The surface this binder covers on its target, a bacterial DUF3892 domain-containing protein, is a patch of strands and neighboring loops. A valine and an isoleucine offer hydrophobic contact, while serines, arginines and exposed backbone offer hydrogen bonds.

Target sequence: MTVRIYQVHMEGGEEHEHIAEVAWVNVADPNEKGTSSRSGMVQWLEEAPSHRAIVSDGMSSVEVGVVNATPKYLRTHADGKWTNNLLALPRY

The starting design, a 72-residue minibinder: DDNMSAEEIIELLKKLKAAMVKNLKEYQAKAKKLRKSGDYKALKKAQKEYKVLAKDNAQEYMGLMKQLKALQ

Modelled complex:
Amino acid sequence: MTVRIYQVHMEGGEEHEHIAEVAWVNVADPNEKGTSSRSGMVQWLEEAPSHRAIVSDGMSSVEVGVVNATPKYLRTHADGKWTNNLLALPRY
Amino acid sequence: DDNMSAEEIIELLKKLKAAMVKNLKEYQAKAKKLRKSGDYKALKKAQKEYKVLAKDNAQEYMGLMKQLKALQ
């Protein structure tokens, strides 16, 4: 199952570790959508290799991964490097 | 927005098809090695894991194709 994250909720700052909640939609079923906490999305991504999250700009997509920190947090990556696509998303 | 363009869907379909081809090739190579070594417990486990992954990918592919057809 692949979800597309299209908005973020920030708490306590403007860095990746301050993404507290994400709004997502199932890429294969647009009627399946919701919000997840940072910890909920981290847990879901770690449960199975078939669980994937992406950010899209209308043309291409980048994968969302888990940064192994304390606490763990979300960040996009491409070509073996961390990127900032989550911070460019609309806020709610 | 929560809707994908046809172009985004096509990109995802291409990436998913490439991953499905890669997963099949990797599974076939792994199964061949395990069968040759006689490790039938590991072979059965690899077969089960591949079947789950292949089913999940096929379902996602079909869902993306349905969305693309509705846009065209």

Two binder helices meet this surface. On the first, Glu8, Glu11 and Lys15 hydrogen-bond to the target's Ser56–Ser61 stretch. On the second, Asp56 and Glu60 bond to target Ser50 and Thr2, respectively. Binder Met4, Leu12 and Leu64 gather around target Val27. All structures and outcomes here are computed, and none has been checked by experiment. Each trial alters the best design so far, called the parent.

Trial 1 makes Asn3→Ala, Glu8→Asn and Leu12→Trp, giving a much weaker predicted binder. In the parent, Glu8 bonds to target Ser56 and Gly58, and Leu12 rests against target Val27 and Ile54. The variant cannot be placed reliably, but asparagine may fall short of those bonds, and tryptophan may crowd the patch.

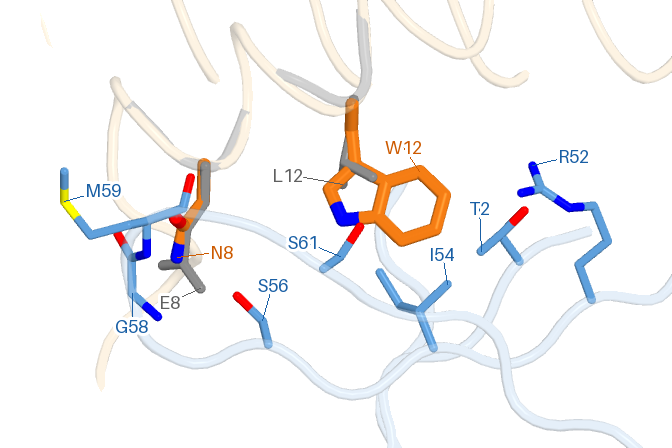
Leu12→Trp and Glu8→Asn overlaid on the parent's pose near target Ile54, Ser56 and Gly58, with old side chains gray, new ones orange and target residues blue. The close-ups each come from a single predicted structure, whose polar contacts are dashed; only those that persist from model to model count as bonds in the text.

Trial 2, Ser5→Leu with Glu49→Ala, brings a gain in predicted affinity. Position 5, in the binder's opening loop, trades a hydrogen bond to target Gly58 for a glancing contact, while position 49 stays off the interface. Elsewhere, binder Leu53 now meets target Pro49, and binder Asn57 and Glu60 bond to target Arg52 and Met1, respectively. The second helix may sit better, though neither change can be credited alone. This becomes the parent.

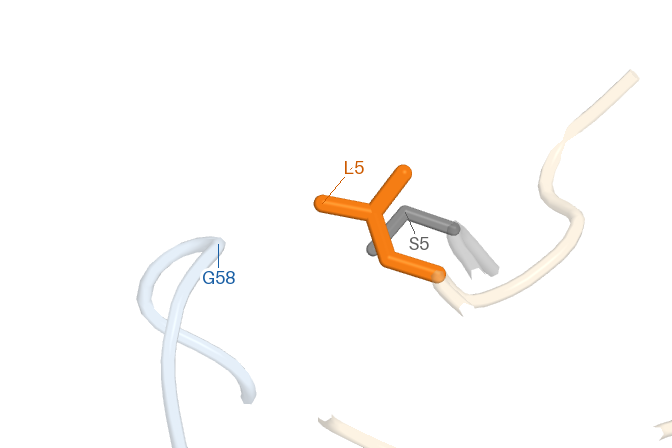
Ser5→Leu beside target Gly58.

With Met4→Trp and Glu7→Val in trial 3, the binder is expected to grip far more loosely. Met4 lies against target Arg4 and Val27 in the parent, whereas Glu7 has no lasting partner. No dependable pose emerges, perhaps because a rigid indole cannot fit where flexible methionine does.

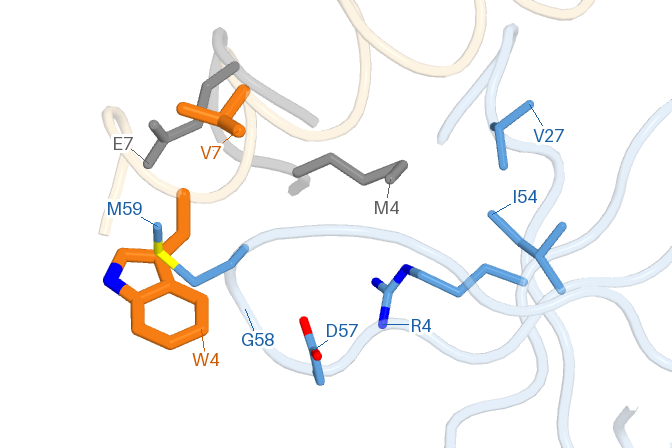
Met4→Trp and Glu7→Val overlaid on the parent's pose near target Arg4, Val27 and Ile54.

Trial 4 pairs Glu11→Tyr with Asn57→Ser, and sharply reduces modelled affinity. The parent's Glu11 bonds to the backbone of target Ser61, and its Asn57 to target Arg52. The new contacts are uncertain, but either replacement could break a polar link.

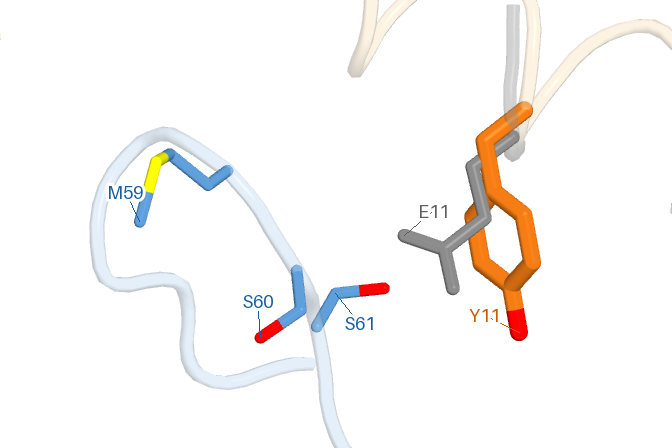
Glu11→Tyr beside target Met59, Ser60 and Ser61.

In trial 5, Asn3→Pro, Ala19→Val and Glu60→Ala leave the predicted hold far looser. Asn3 and Ala19 only graze the target, but Glu60 bonds to target Met1 and Thr2 and forms a salt bridge with Arg52. Alanine has no side-chain group for such bonds, which may explain why no convincing complex forms.

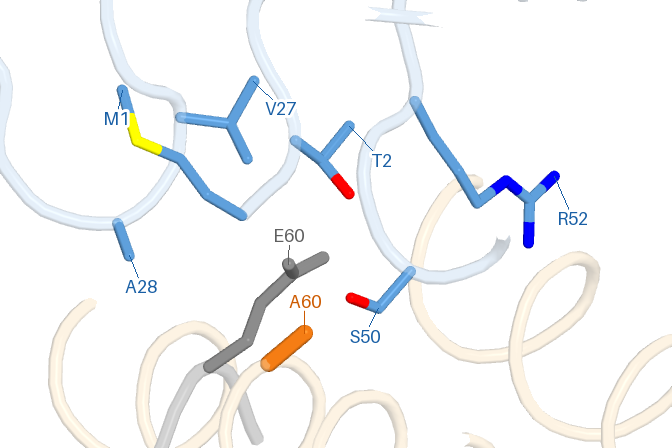
Glu60→Ala among target Met1, Thr2 and Arg52.

Trial 6 builds Glu11→Thr and Leu64→Val into the parent, and the computed binding is much weaker. The parent's Leu64 covers target Val27 and Ala28, and its Glu11 reaches target Ser61. Both replacements are shorter and less suited to a helix, plausible handicaps for a variant whose placement stays unresolved.

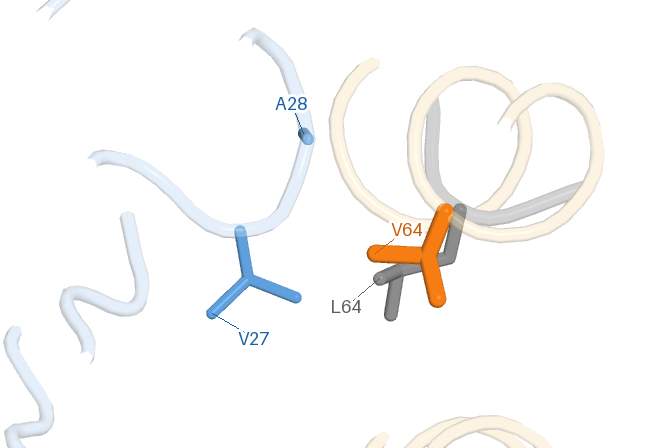
Leu64→Val beside target Val27 and Ala28.

Trial 7, with Asn3→Glu, Asp56→Ile and Gln67→Lys, shows a large loss in predicted affinity. There is no trustworthy pose to inspect. Isoleucine cannot keep Asp56's bond to target Ser50, however, and lysine adds a charge where Gln67 leans on target Ala28 and Pro30.

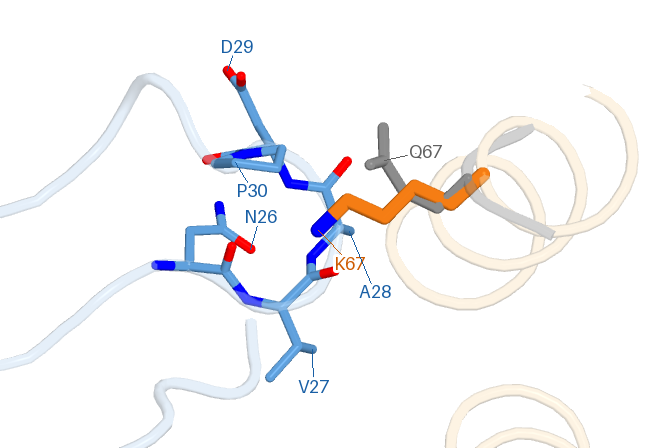
Gln67→Lys overlaid on the parent's pose near target Ala28 and Pro30.

Once trial 8 makes Leu5→Ser, Asn23→Gln and Leu53→Ser, the binder is predicted to grip far more tightly. Gln23, one carbon longer than the unengaged asparagine, reaches from the first helix to lie against target Pro49 and bond to its backbone. Ser53 only brushes the loop that leucine pressed on, and position 5 still skims target Gly58. Binder Asp56 gains a bond to target Met1, although Asp2, Glu11 and Leu12 give up contacts. The smaller residue at 53 may make room for glutamine, but their effects are not separated. This is the new parent.

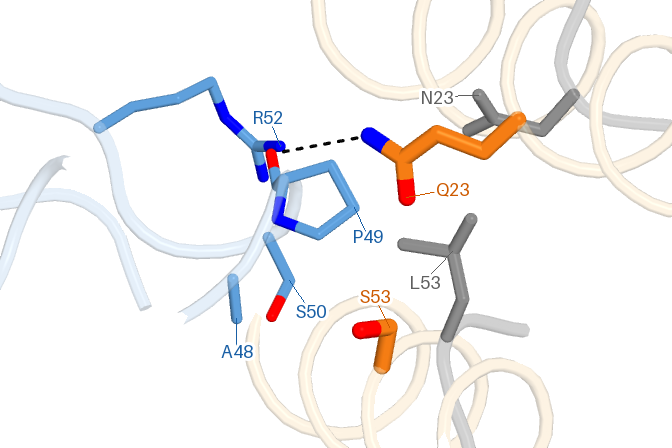
Leu53→Ser and Asn23→Gln around target Pro49 and Ser50.

Trial 9's Asp1→Ser, Lys32→Ala and Lys48→Asn are roughly neutral for modelled affinity. Position 1 loses its backbone bond to target Arg4, and binder Asp2 its salt bridge to target Lys33, suggesting these links contribute little. Positions 32 and 48 make no lasting contact. The parent stays.

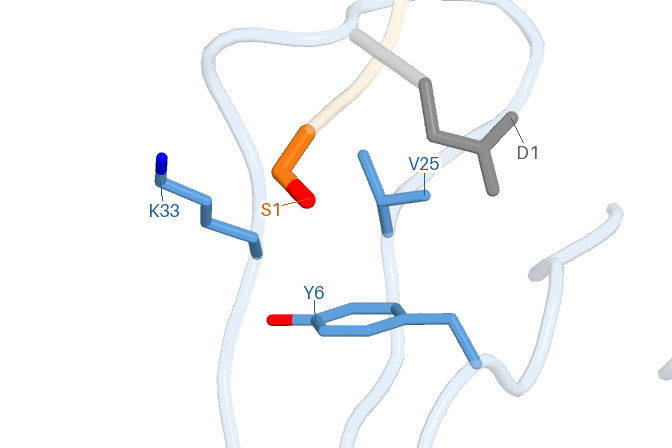
Asp1→Ser near target Tyr6, Val25 and Lys33, with the parent overlaid on the new pose.

In trial 10, Asp56→Ser, Gly63→Ser and Leu64→Phe greatly loosen the predicted hold. The serine at binder position 56 loses the bonds to target Met1 and Ser50, probably for lack of reach. Phe64 keeps target Val27 but loses Ala28, which binder Ser63 only grazes. New packing on target Ile54 apparently does not compensate.

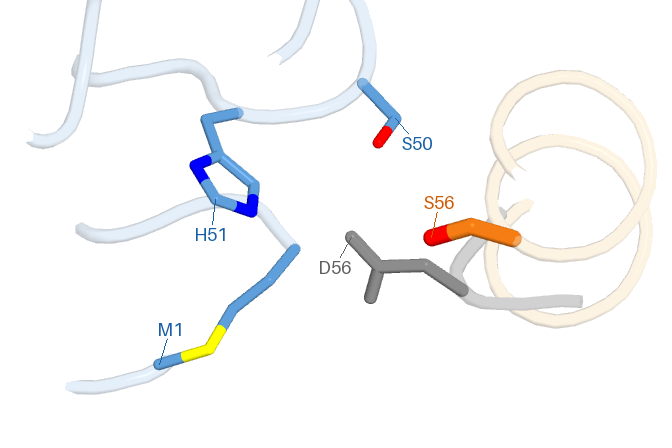
Asp56→Ser beside target Met1, Ser50 and His51.

Trial 11 introduces Asn3→Glu and Lys17→Gln, and predicted binding is neither stronger nor weaker. Neither position engages the target before or after, and the parent is kept. This points to the other two changes as the likelier trouble in trial 7.

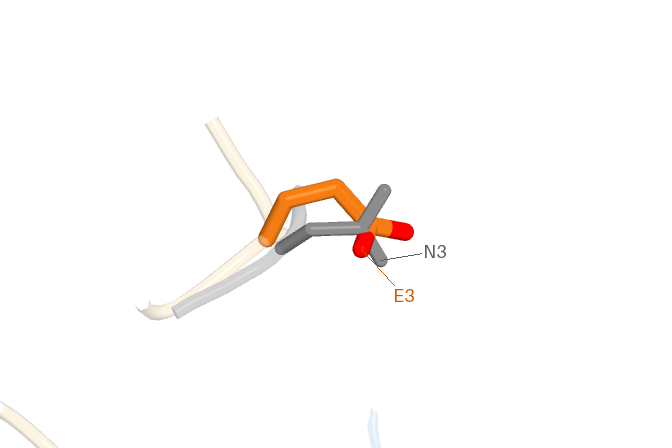
Asn3→Glu, with no target residue close enough to draw.

Trial 12, Ser53→Trp with Leu64→Lys, gives a steep drop in computed affinity. Tryptophan adds bulk beside the target's Pro49 loop, and lysine brings a charge to the hydrophobic contact with target Val27. Either could explain why the binder finds no clear seat.

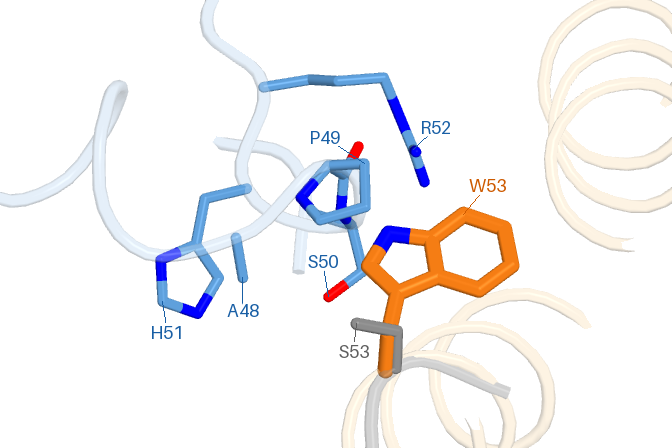
Ser53→Trp overlaid on the parent's pose near target Ala48, Pro49 and Ser50.

After Asp2→Glu, Ser53→Ile and Gly63→Leu in trial 13, the expected grip is far looser. Glu2 retains the salt bridge to target Lys33, while Ile53 and Leu63 settle against target Pro49 and Ala28. But binder Gln23 stops packing against that proline, and binder Asp56 loses target Met1. The added bulk seems to displace more useful contacts.

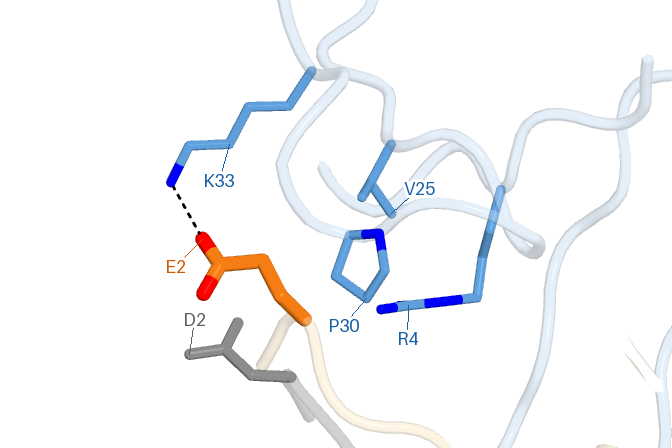
Asp2→Glu near target Arg4 and Lys33.

Trial 14 combines Asp2→Asn, Leu16→Phe and Leu64→Met, greatly reducing predicted affinity. The changes remove the charge facing target Lys33, enlarge a residue near target Arg52 and reshape the contact with target Val27. Without a reliable pose, the cause stays open.

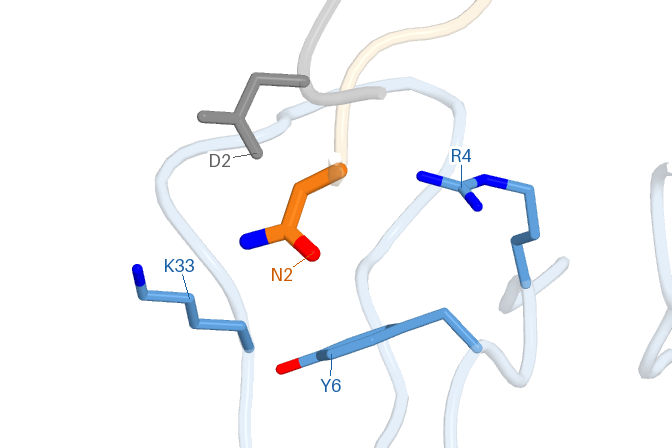
Asp2→Asn near target Arg4, Tyr6 and Lys33.

In trial 15, Lys32→Ala and Lys48→Asn leave the modelled hold about as it was. Both helix positions remain off the interface, and the parent stays. Comparison with trial 9 suggests that Asp1→Ser is itself close to neutral.

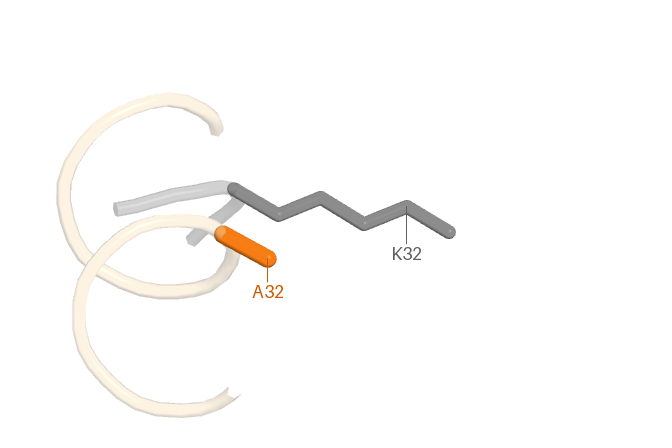
Lys32→Ala, with no target residue near enough to show.

Trial 16 makes Glu8→His, Gln23→Glu and Asn57→Ser, yielding a much weaker predicted binder. His8 keeps the bond to target Ser56 and spreads along the adjoining loop, while Glu23 shifts its bonding to target Ser50. However, Ser57 loses the bond to target Arg52, and binder Lys15 releases target Ser61. Those losses may outweigh the added contact.

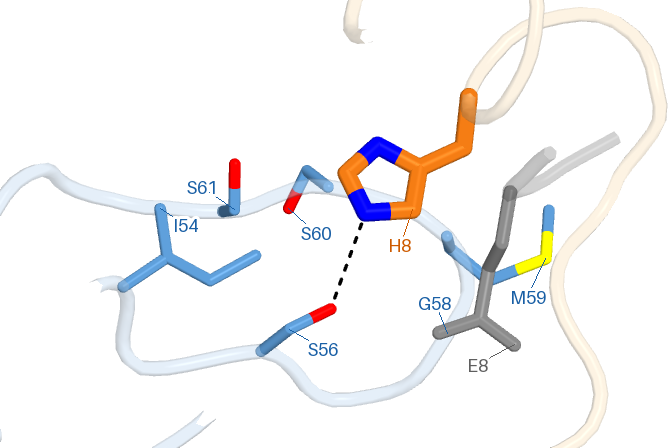
Glu8→His beside target Ser56 and Gly58 through Ser61.

Trial 17, with Ala19→Ser, Gln23→Asp and Asp56→Met, brings a large loss in computed affinity. Position 19 still just brushes target Arg52, but the shorter Asp23 no longer reaches target Pro49. Met56 rests on target Met1 and His51 without aspartate's hydrogen bonds, so packing appears to be a poor substitute there.

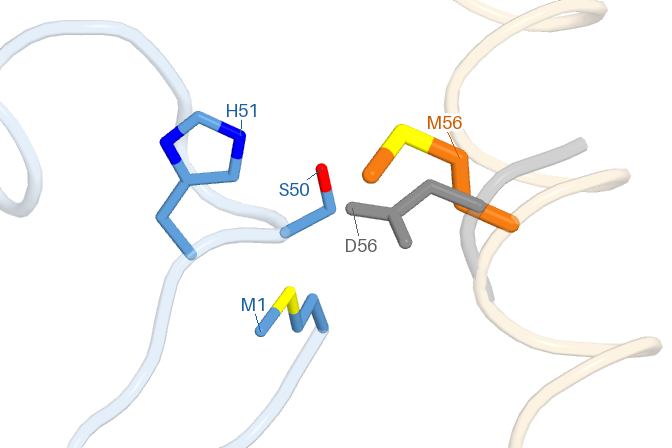
Asp56→Met beside target Met1, Ser50 and His51.

The best design overall comes from trial 8 and is predicted to bind far better than the start. It carries Asn23→Gln, Glu49→Ala and Leu53→Ser, with position 5 back to serine.

Final sequence: DDNMSAEEIIELLKKLKAAMVKQLKEYQAKAKKLRKSGDYKALKKAQKAYKVSAKDNAQEYMGLMKQLKALQ

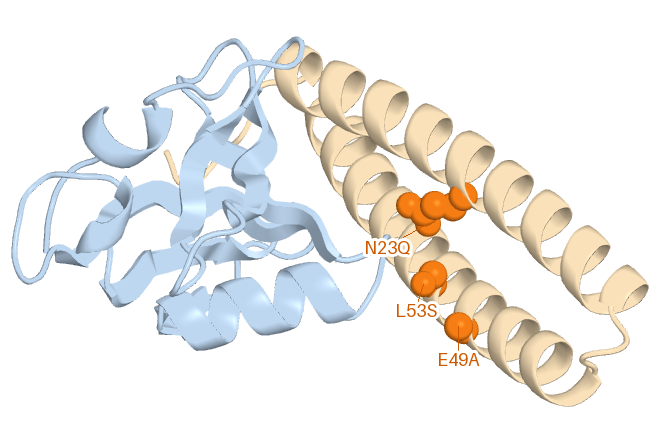
The final complex, with the target pale blue, the binder pale orange and side chains that differ from the start as orange spheres.

The predictions favor a binder with a modest hydrophobic center, made of Met4, Leu12 and Leu64 around target Val27, surrounded by polar side chains of the proper reach. On the second helix, these are Asp56 for target Met1 and Ser50, Asn57 for target Arg52, Glu60 for target Met1, Thr2 and Arg52, and Gln67 for the backbone of target Val27 and Ala28. On the first, Glu8 and Lys15 hold target Ser56 and Ser61, while Gln23 reaches target Pro49, with a small serine nearby at binder position 53.

Binder positions 1, 3, 17, 32 and 48 appear to tolerate some variation. The predictions argue against adding bulk at 53, putting aromatic rings in the hydrophobic center, replacing Leu64, making position 23 acidic or removing the carboxylates at 56 and 60. Because these changes came in groups, the warnings are firmest where several variants agree, as at binder positions 56 and 64.